# Shaping an antibody against an EthD domain-containing protein

Our target is an EthD domain-containing protein: MAENKENAPAGSAKSEPMVRLDIYVKCHPSLTVEEFHKRWSENHGSLVKGWLAEKGIYRYTQFHSPPEMTGQALGIHDDAGILDFDGHAEVVVPNIDVLKKLVEDNFFAEFASPDEEALVDMASVKRSIGYEEIHVEKGKVVEI

We start from this antibody Fv: VH: QVQLQESGPGLVKPSETLSLTCTVSGFSDEIYHDHWVRQAPGKGLEWLGVILQDGLTLYNTPFTSRLTISVDTSKNQFSLKLSSVTAADTAVYYCARLDLRSDYHWGQGTLVTVSS VL: EIVLTQSPDFQSVTPKEKVTITCRASQSVYNNVHWYQQKPDQSPKLLIKHATKLHSGIPSRFSGSGSGTDFTLTINSLEAEDAATYYCQQKWGFTKTFGQGTKLEIK

Modelled complex:
């Protein structure tokens, strides 16, 4: 029987920062934006999530930015600060080698990448990579 | 055991549409991609395209305007249509299913001849 | 498009000799290369997965090596039944292209 692991003494040791990769995309020209969001969530998400967990991805999220959400950017002055993407994926890993092994894995080439190619305007893809510091999570202060 | 079988007319007239169906049996995995490959007589293998799990397709560039791949999951079938055929489209056509172990399950192939 | 170039196009070989067939990709495909054997009037038969992994049921005289752009299929101690055409296929790009083929004949 596995022991209950909540309430581990998180404040007694500092953890290494996680590496975060953000991938910003626009929908494939052959799709409506509505089709993109539905397929990305339901089909792509289901296709990759088990594989990502198996390969050591600490967190994978999809950020959906449909046109109505973009138009609701109230309190932000005109168009200067709003990114023109339909969504972005967030991939968090313990270290860069996990990302390298992910793209070298056969599932990436055979399943994940073709699905992305059919779903996404690949010429639109922009990436940002850095480390993640969590200071508040689920309404709780995280000591770094 | 997994079996794939191509079916359809073996003779198609120029300018018409070549139409083939692949019937799959003995396959139980939930994740797979379905491919079409052809081979002109005496020539090498040529990948035509794939239909993905969600019904989206990717086609080899020369075929993007003529090729349609579709699926009928209720019949465990996927299909190929190639429009505006010429003698250059005479080939053995293979269907293949890619599984999670990176194994392709190939059909036996069917010869389609484009002739008047 | 990722182009695969095989060498040689044709080779006449003596039984029991070692045969080497190469495949060069126009860009890195990591280990995403399969090798196939095809005999006349038959569908392709998978020999090697992911550049180096022998497929179930394939004789151990077949082996594969390489990564990135340069790949090799080796047949140690050729047998008469190995007369066939051999293809490499890259599976890295969304277009799953094949090499042009290498025909082996027995002397």
């Amino acid at each position: 029987m596995a022991e209950n692991k909540e309430n581990a003494p998180a404040g007694s040791a500092k953890s290494e920062p996680m590496v975060r990769l953000d991938i910003y995309v626009k929908c494939h020209p052959s799709l409506t934006v509505e089709e993109f969001h539905k397929r990305w969530s339901e089909n792509h998400g289901s296709l990759v999530k088990g594989w990502l967990a198996e390969k050591g991805i600490y967190r994978y999220t999809q950020f959906h930015s449909p046109p109505e959400m973009t138009g609701q950017a109230l309190g932000i002055h005109d168009d200067a600060g709003i990114l023109d993407f339909d969504g972005h994926a967030e991939v968090v890993v313990p270290n860069i080698d996990v990302l390298k092994k992910l793209v070298e894995d056969n599932f990436f080439a055979e399943f994940a990448s073709p699905d992305e190619e059919a779903l996404v305007d690949m010429a639109s893809v922009k990436r940002s990579i850095g480390y993640e510091e969590i200071h508040v999570e689920k309404g709780k202060v995280v000591e770094i | 055991q997994v079996q794939l079988q191509e079916s359809g007319p073996g003779l198609v007239k120029p300018s018409e549409t070549l139409s083939l169906t692949c019937t799959v049996s003995g396959f139980s995995d939930e994740i797979y991609h379905d491919h079409w490959v052809r081979q002109a007589p005496g020539k090498g293998l040529e990948w035509l395209g794939v239909i993905l799990q969600d019904g989206l397709t990717l086609y080899n560039t020369p075929f993007t305007s003529r090729l349609t791949i579709s699926v009928d999951t209720s019949k465990n079938q996927f299909s190929l249509k190639l429009s505006s055929v010429t003698a250059a489209d005479t080939a053995v056509y293979y269907c293949a299913r890619l599984d999670l172990r990176s194994d392709y399950h190939w059909g036996q192939g069917t010869l389609v001849t484009v002739s008047s | 498009e990722i182009v695969l170039t095989q060498s040689p196009d044709f080779q006449s070989v003596t039984p029991k000799e070692k045969v080497t067939i190469t495949c060069r990709a126009s860009q890195s495909v990591y280990n995403n290369v399969h090798w196939y054997q095809q005999k006349p009037d038959q569908s392709p038969k998978l020999l090697i997965k992911h550049a180096t992994k022998l497929h179930s049921g394939i004789p151990s005289r077949f082996s594969g090596s390489g990564s990135g752009t340069d790949f090799t299929l080796t047949i140690n101690s050729l047998e008469a039944e190995d007369a066939a055409t051999y293809y490499c296929q890259q599976k890295w790009g969304f277009t799953k292209t094949f090499g042009q083929g290498t025909k082996l004949e027995i002397k």

The site is largely helical. It offers hydrophobic side chains such as Phe107, Phe111 and Leu119 among the acidic Glu104, Glu110, Asp115 and Glu117, with Arg39 nearby. Antibody residues carry HC or LC for heavy or light chain, and unlabelled residues are the target's. Numbering runs sequentially along each chain.

Every structure and outcome here is computed, not measured. Each candidate makes one swap in the incumbent, the best design so far.

## 1. HC Leu98→Lys

We begin in CDR-H3, where HC Leu98 rests against Glu110 and Phe111. The predicted outcome of swapping in lysine is a large loss, so the incumbent stays. No reliable pose emerges to inspect, but burying a charge beside Phe111 is a plausible cost.

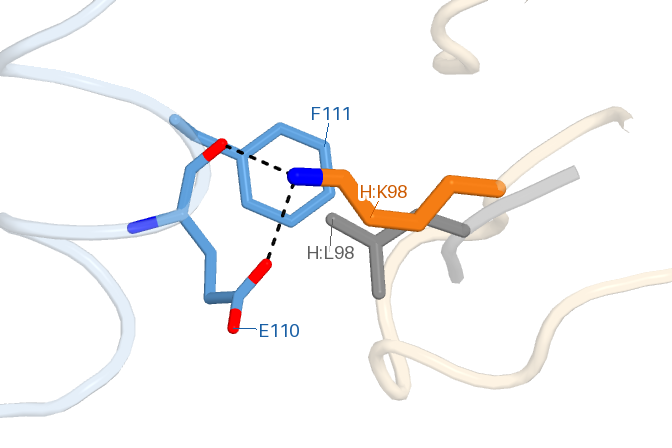
HC Leu98→Lys, with the old side chain gray, the new one orange, and target residues Glu110 and Phe111 blue. Throughout, dashed lines are the polar contacts of just the one model drawn; the description keeps to bonds found in a majority of the models.

## 2. LC Trp92→Val

In CDR-L3, LC Trp92 lies against Phe108 and Ala109. Valine leaves predicted binding about as it is, and we keep tryptophan. The smaller side chain only grazes Ala109, and LC Asn31 loses its hydrogen bond to Asn106. The contacts don't explain why this costs so little.

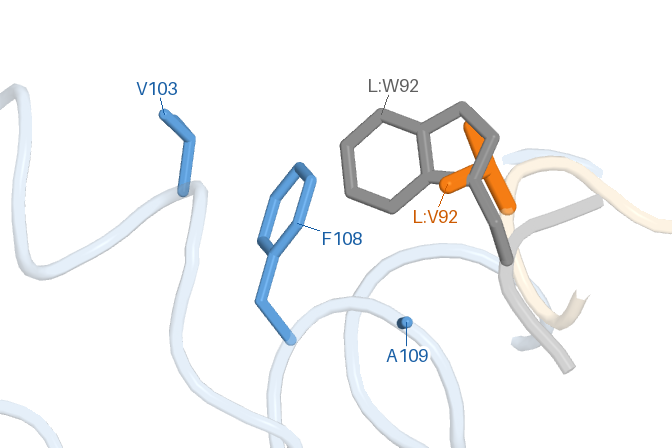
LC Trp92→Val beside Val103, Phe108 and Ala109.

## 3. LC His50→Leu

LC His50, in CDR-L2, touches Asn106 and hydrogen-bonds to it. For the leucine variant, modelled affinity stays roughly level, and the incumbent stands. Leucine keeps the contact without the bond, suggesting that this bond adds little.

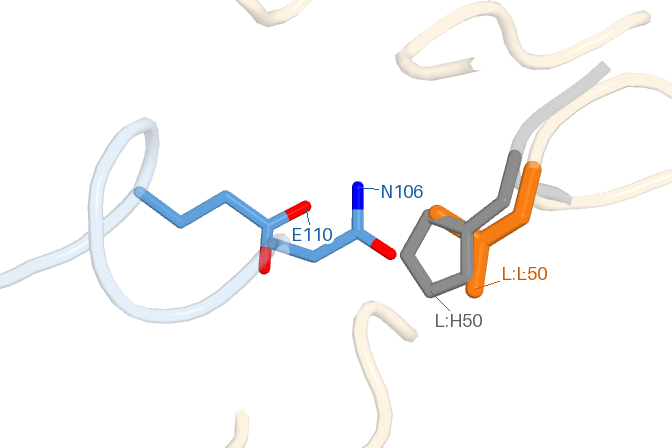
LC His50→Leu beside Asn106 and Glu110.

## 4. HC His33→Phe

In CDR-H1, HC His33 hydrogen-bonds to the Glu110 backbone and leans on Phe111. With phenylalanine, the binding prediction is essentially unchanged, so histidine stays. The new ring still meets Phe111, and that packing may make up for the missing bond.

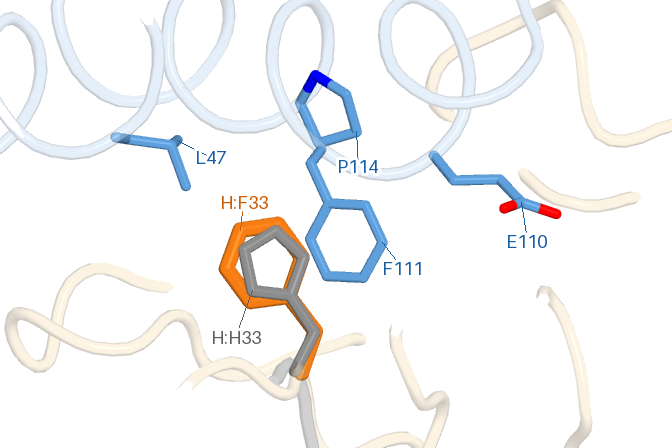
HC His33→Phe among Leu47, Glu110, Phe111 and Pro114.

## 5. HC Asp54→Ser

HC Asp54, in CDR-H2, holds Arg39 through a salt bridge and a backbone hydrogen bond, touches Asn43, and sits near the like-charged Asp115. Serine leaves us with an about equally good predicted binder, and is not adopted.

It retains the backbone bond and Asn43 contact, and hydrogen-bonds to Asp115. Relief from repulsion may offset the lost salt bridge, though contacts also reshuffle elsewhere, notably around Glu110.

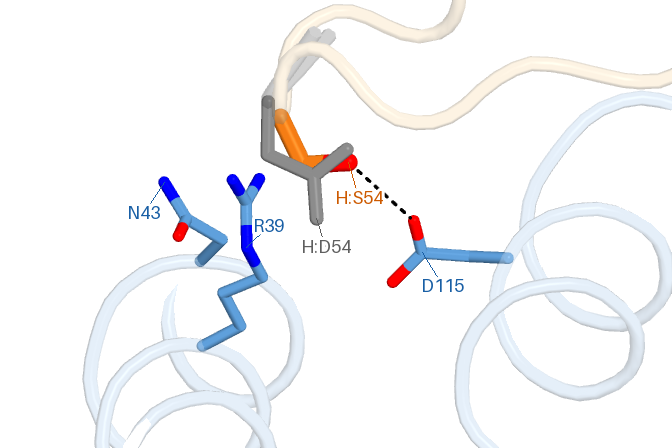
HC Asp54→Ser with Arg39, Asn43 and Asp115.

## 6. LC Phe94→Gly

Back in CDR-L3, LC Phe94 lies against Glu117. With glycine, computed binding moves upward, and this candidate becomes the incumbent.

Now the main chain engages: the LC Gly94 backbone hydrogen-bonds to Glu117, and LC Gly93 bonds backbone to backbone with Ala109. LC His50 also gains a bond to Glu110. Removing the ring probably lets the loop settle closer. That apparently outweighs losing the HC Asp54 salt bridge, the HC Leu98 contact with Glu110, and the LC Lys96 bond to Ala109.

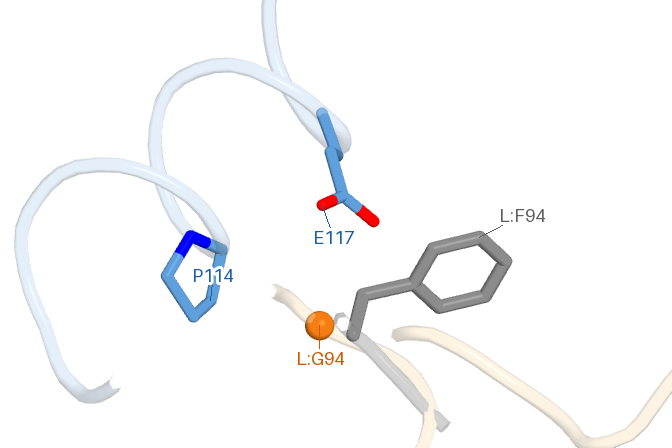
LC Phe94→Gly beside Pro114 and Glu117.

## 7. LC Lys91→Ser

In the same loop, LC Lys91 touches Glu110 and forms a salt bridge with it. The predicted outcome of serine is an improvement, so we carry it forward alongside LC Gly94. Serine keeps the contact and hydrogen-bonds to Glu110. Perhaps a short, neutral donor serves this carboxylate at less cost than a long lysine that must shed water and hold still.

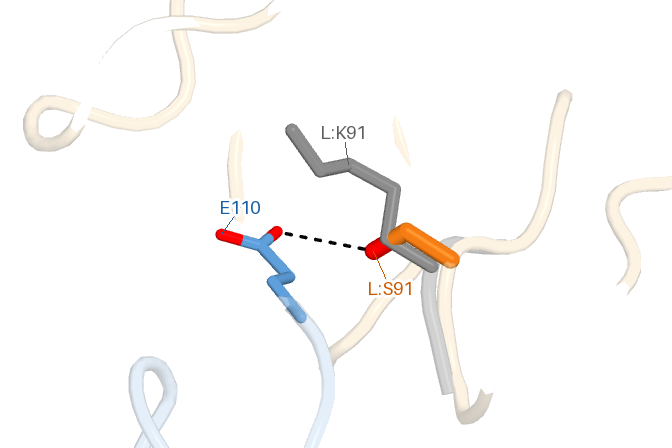
LC Lys91→Ser next to Glu110.

## 8. LC Tyr30→Phe

LC Tyr30, in CDR-L1, rests on Glu104. Phenylalanine leaves modelled binding much as it is, and we keep tyrosine. The ring still meets Glu104, so the hydroxyl seems dispensable.

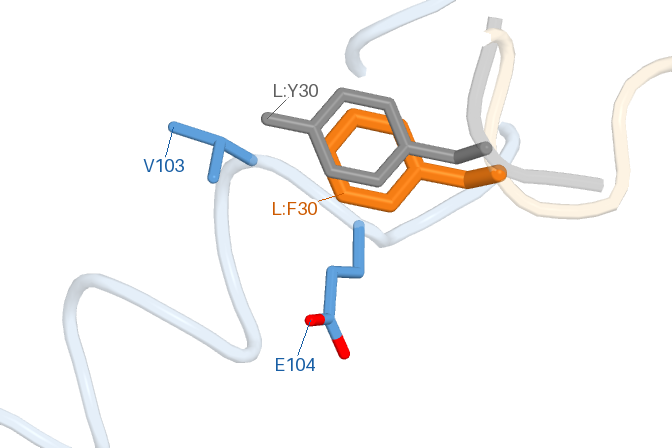
LC Tyr30→Phe beside Val103 and Glu104.

## 9. LC Asn31→Ser

Next door, LC Asn31 hydrogen-bonds to Asn106. For the serine variant, expected affinity stays about level, and the incumbent holds. Serine merely brushes Glu104 and Asn106. The lost bond may matter little because Asn106 has other partners, LC Asn32 and LC His50.

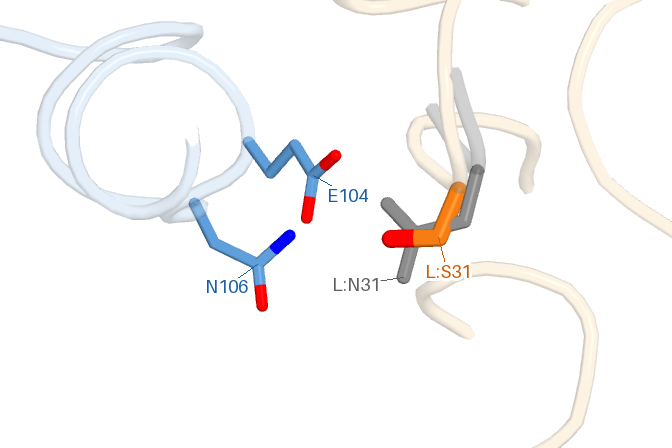
LC Asn31→Ser with Glu104 and Asn106.

## 10. HC Leu56→Phe

In CDR-H2, HC Leu56 nestles against Arg39, Ala118 and Leu119. With phenylalanine, the prediction is greatly weakened binding, so leucine stays. The ring keeps those neighbours and reaches the target's Leu31, but HC Asp54 loses its backbone bond to Arg39. The extra bulk probably displaces the loop, a reminder that more contact need not mean a better fit.

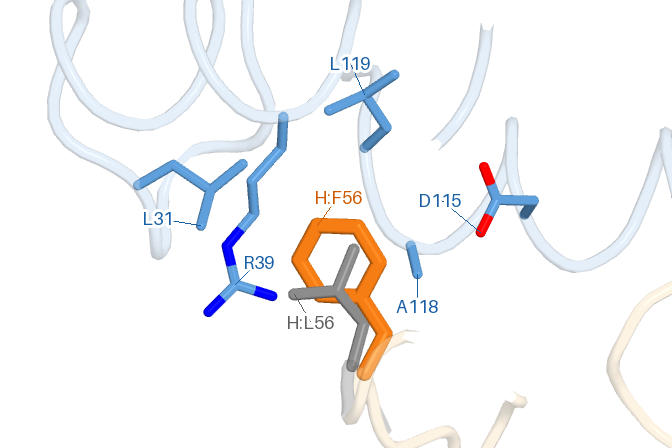
HC Leu56→Phe among target residues Leu31, Arg39, Asp115, Ala118 and Leu119.

## 11. LC Asn32→Arg

LC Asn32, in CDR-L1, hydrogen-bonds to Asn106. Arginine leaves us with a far weaker predicted binder, which we set aside.

It bonds to the backbones of Glu104 and Asp105, touching both residues and Ala109. Meanwhile, LC Asn31 loses its bond to Asn106, and HC Ser102 switches from Glu110 to Asn106. The long side chain seems to disrupt the surrounding polar network.

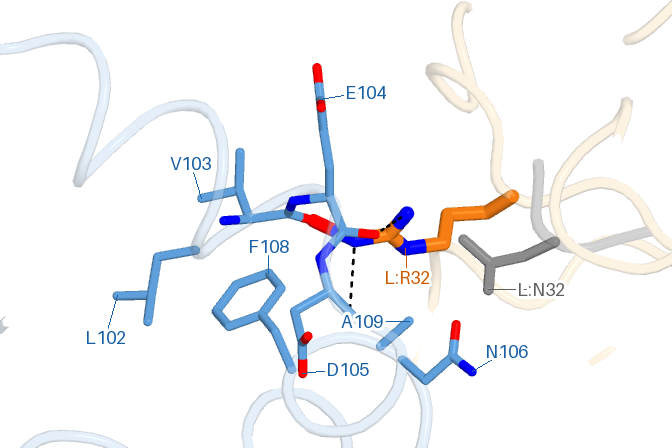
LC Asn32→Arg with nearby residues including Glu104, Asp105, Asn106 and Ala109.

## 12. LC Trp92→Val

We meet this swap again, in an incumbent where LC Trp92 touches Val103 as well as Phe108 and Ala109. Computed binding moves downward, and tryptophan remains.

As before, valine only skims Ala109. The two swaps since adopted in this loop may have made the large ring more valuable, though we cannot separate their roles. Tolerance in one background need not transfer to another.

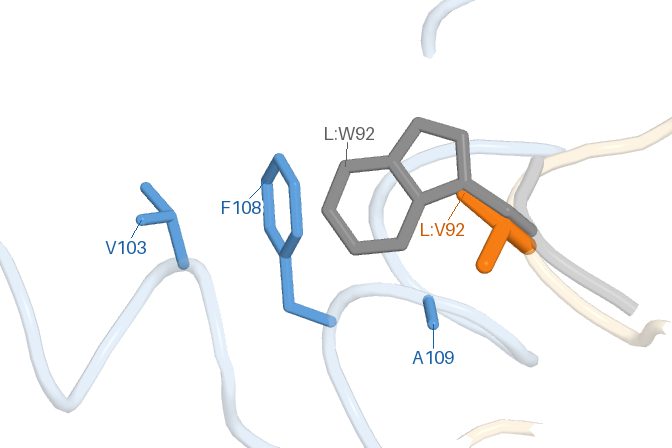
LC Trp92→Val with Val103, Phe108 and Ala109.

## 13. HC His33→Trp

HC His33 now touches Pro114 along with Phe111, and still bonds to the Glu110 backbone. The predicted outcome of tryptophan is a loss, so we keep histidine.

Tryptophan retains only the Phe111 contact. Although LC His50 gains packing against Glu110, HC Ile31 parts from Leu47 and Phe111, and HC Leu100 from Phe107. Since phenylalanine earlier gave up the same bond without penalty, size is the likelier cause.

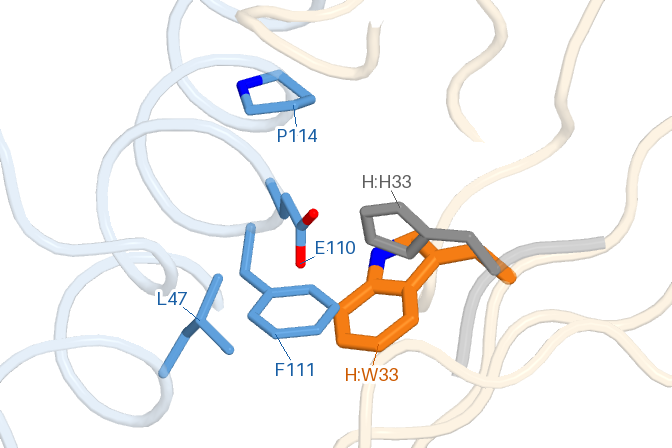
HC His33→Trp among Leu47, Glu110, Phe111 and Pro114.

## 14. HC Leu58→Lys

HC Leu58, in CDR-H2, covers Pro114, Glu117 and Ala118. Lysine sharply weakens predicted binding, and the incumbent stands. The new side chain scarcely reaches Glu117 and leaves the others behind. Any charge attraction apparently fails to repay the lost nonpolar packing.

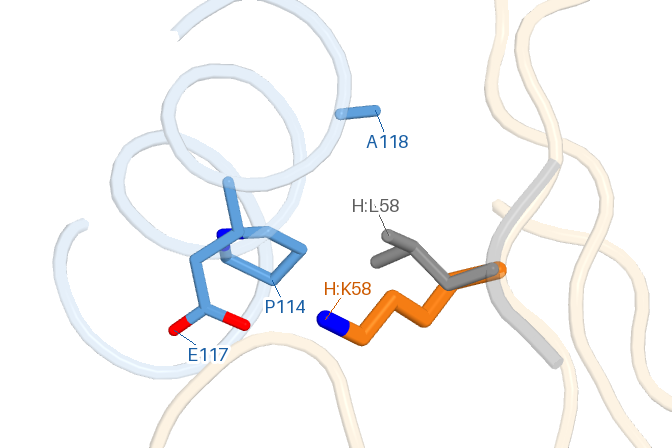
HC Leu58→Lys beside Pro114, Glu117 and Ala118.

## What this target wants

Our best design carries LC Phe94→Gly and LC Lys91→Ser: VH: QVQLQESGPGLVKPSETLSLTCTVSGFSDEIYHDHWVRQAPGKGLEWLGVILQDGLTLYNTPFTSRLTISVDTSKNQFSLKLSSVTAADTAVYYCARLDLRSDYHWGQGTLVTVSS VL: EIVLTQSPDFQSVTPKEKVTITCRASQSVYNNVHWYQQKPDQSPKLLIKHATKLHSGIPSRFSGSGSGTDFTLTINSLEAEDAATYYCQQSWGGTKTFGQGTKLEIK

It is predicted to bind far better than the starting antibody, with moderate confidence in the modelled interface.

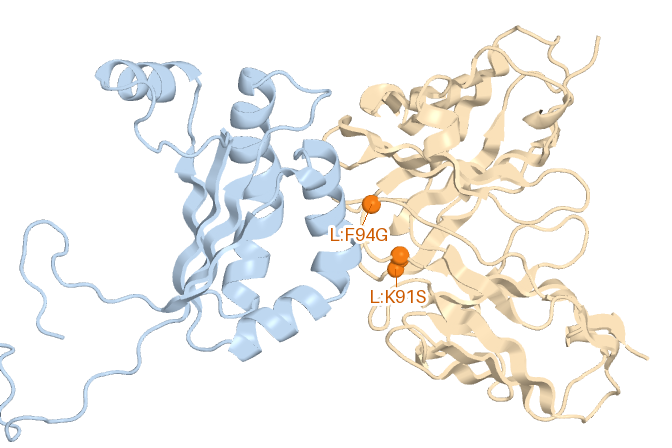
The final complex, with the target pale blue, the binder pale orange, and side chains that differ from the start as orange spheres.

On the heavy chain, the predictions favor nonpolar side chains of moderate size: HC Leu98 against Phe111, and HC Leu56 and HC Leu58 along the surface from Pro114 to Leu119. HC Ile31 and HC Leu100 also meet Phe111, though neither is varied here. HC position 33 suits a modest ring, histidine or phenylalanine.

On the light chain, they favor a small hydrogen-bonding residue at LC 91 for Glu110, glycine at LC 94 for backbone bonding, and, in that setting, tryptophan at LC 92. LC 32 suits a compact polar partner for Asn106. LC 30, LC 31, LC 50 and HC 54 each tolerate the one alternative tried.

The predictions argue against lysine at HC 58 or HC 98, arginine at LC 32, phenylalanine at HC 56 and tryptophan at HC 33. Acidic as this site is, they favor close packing and short, neutral hydrogen-bond partners over added positive charge.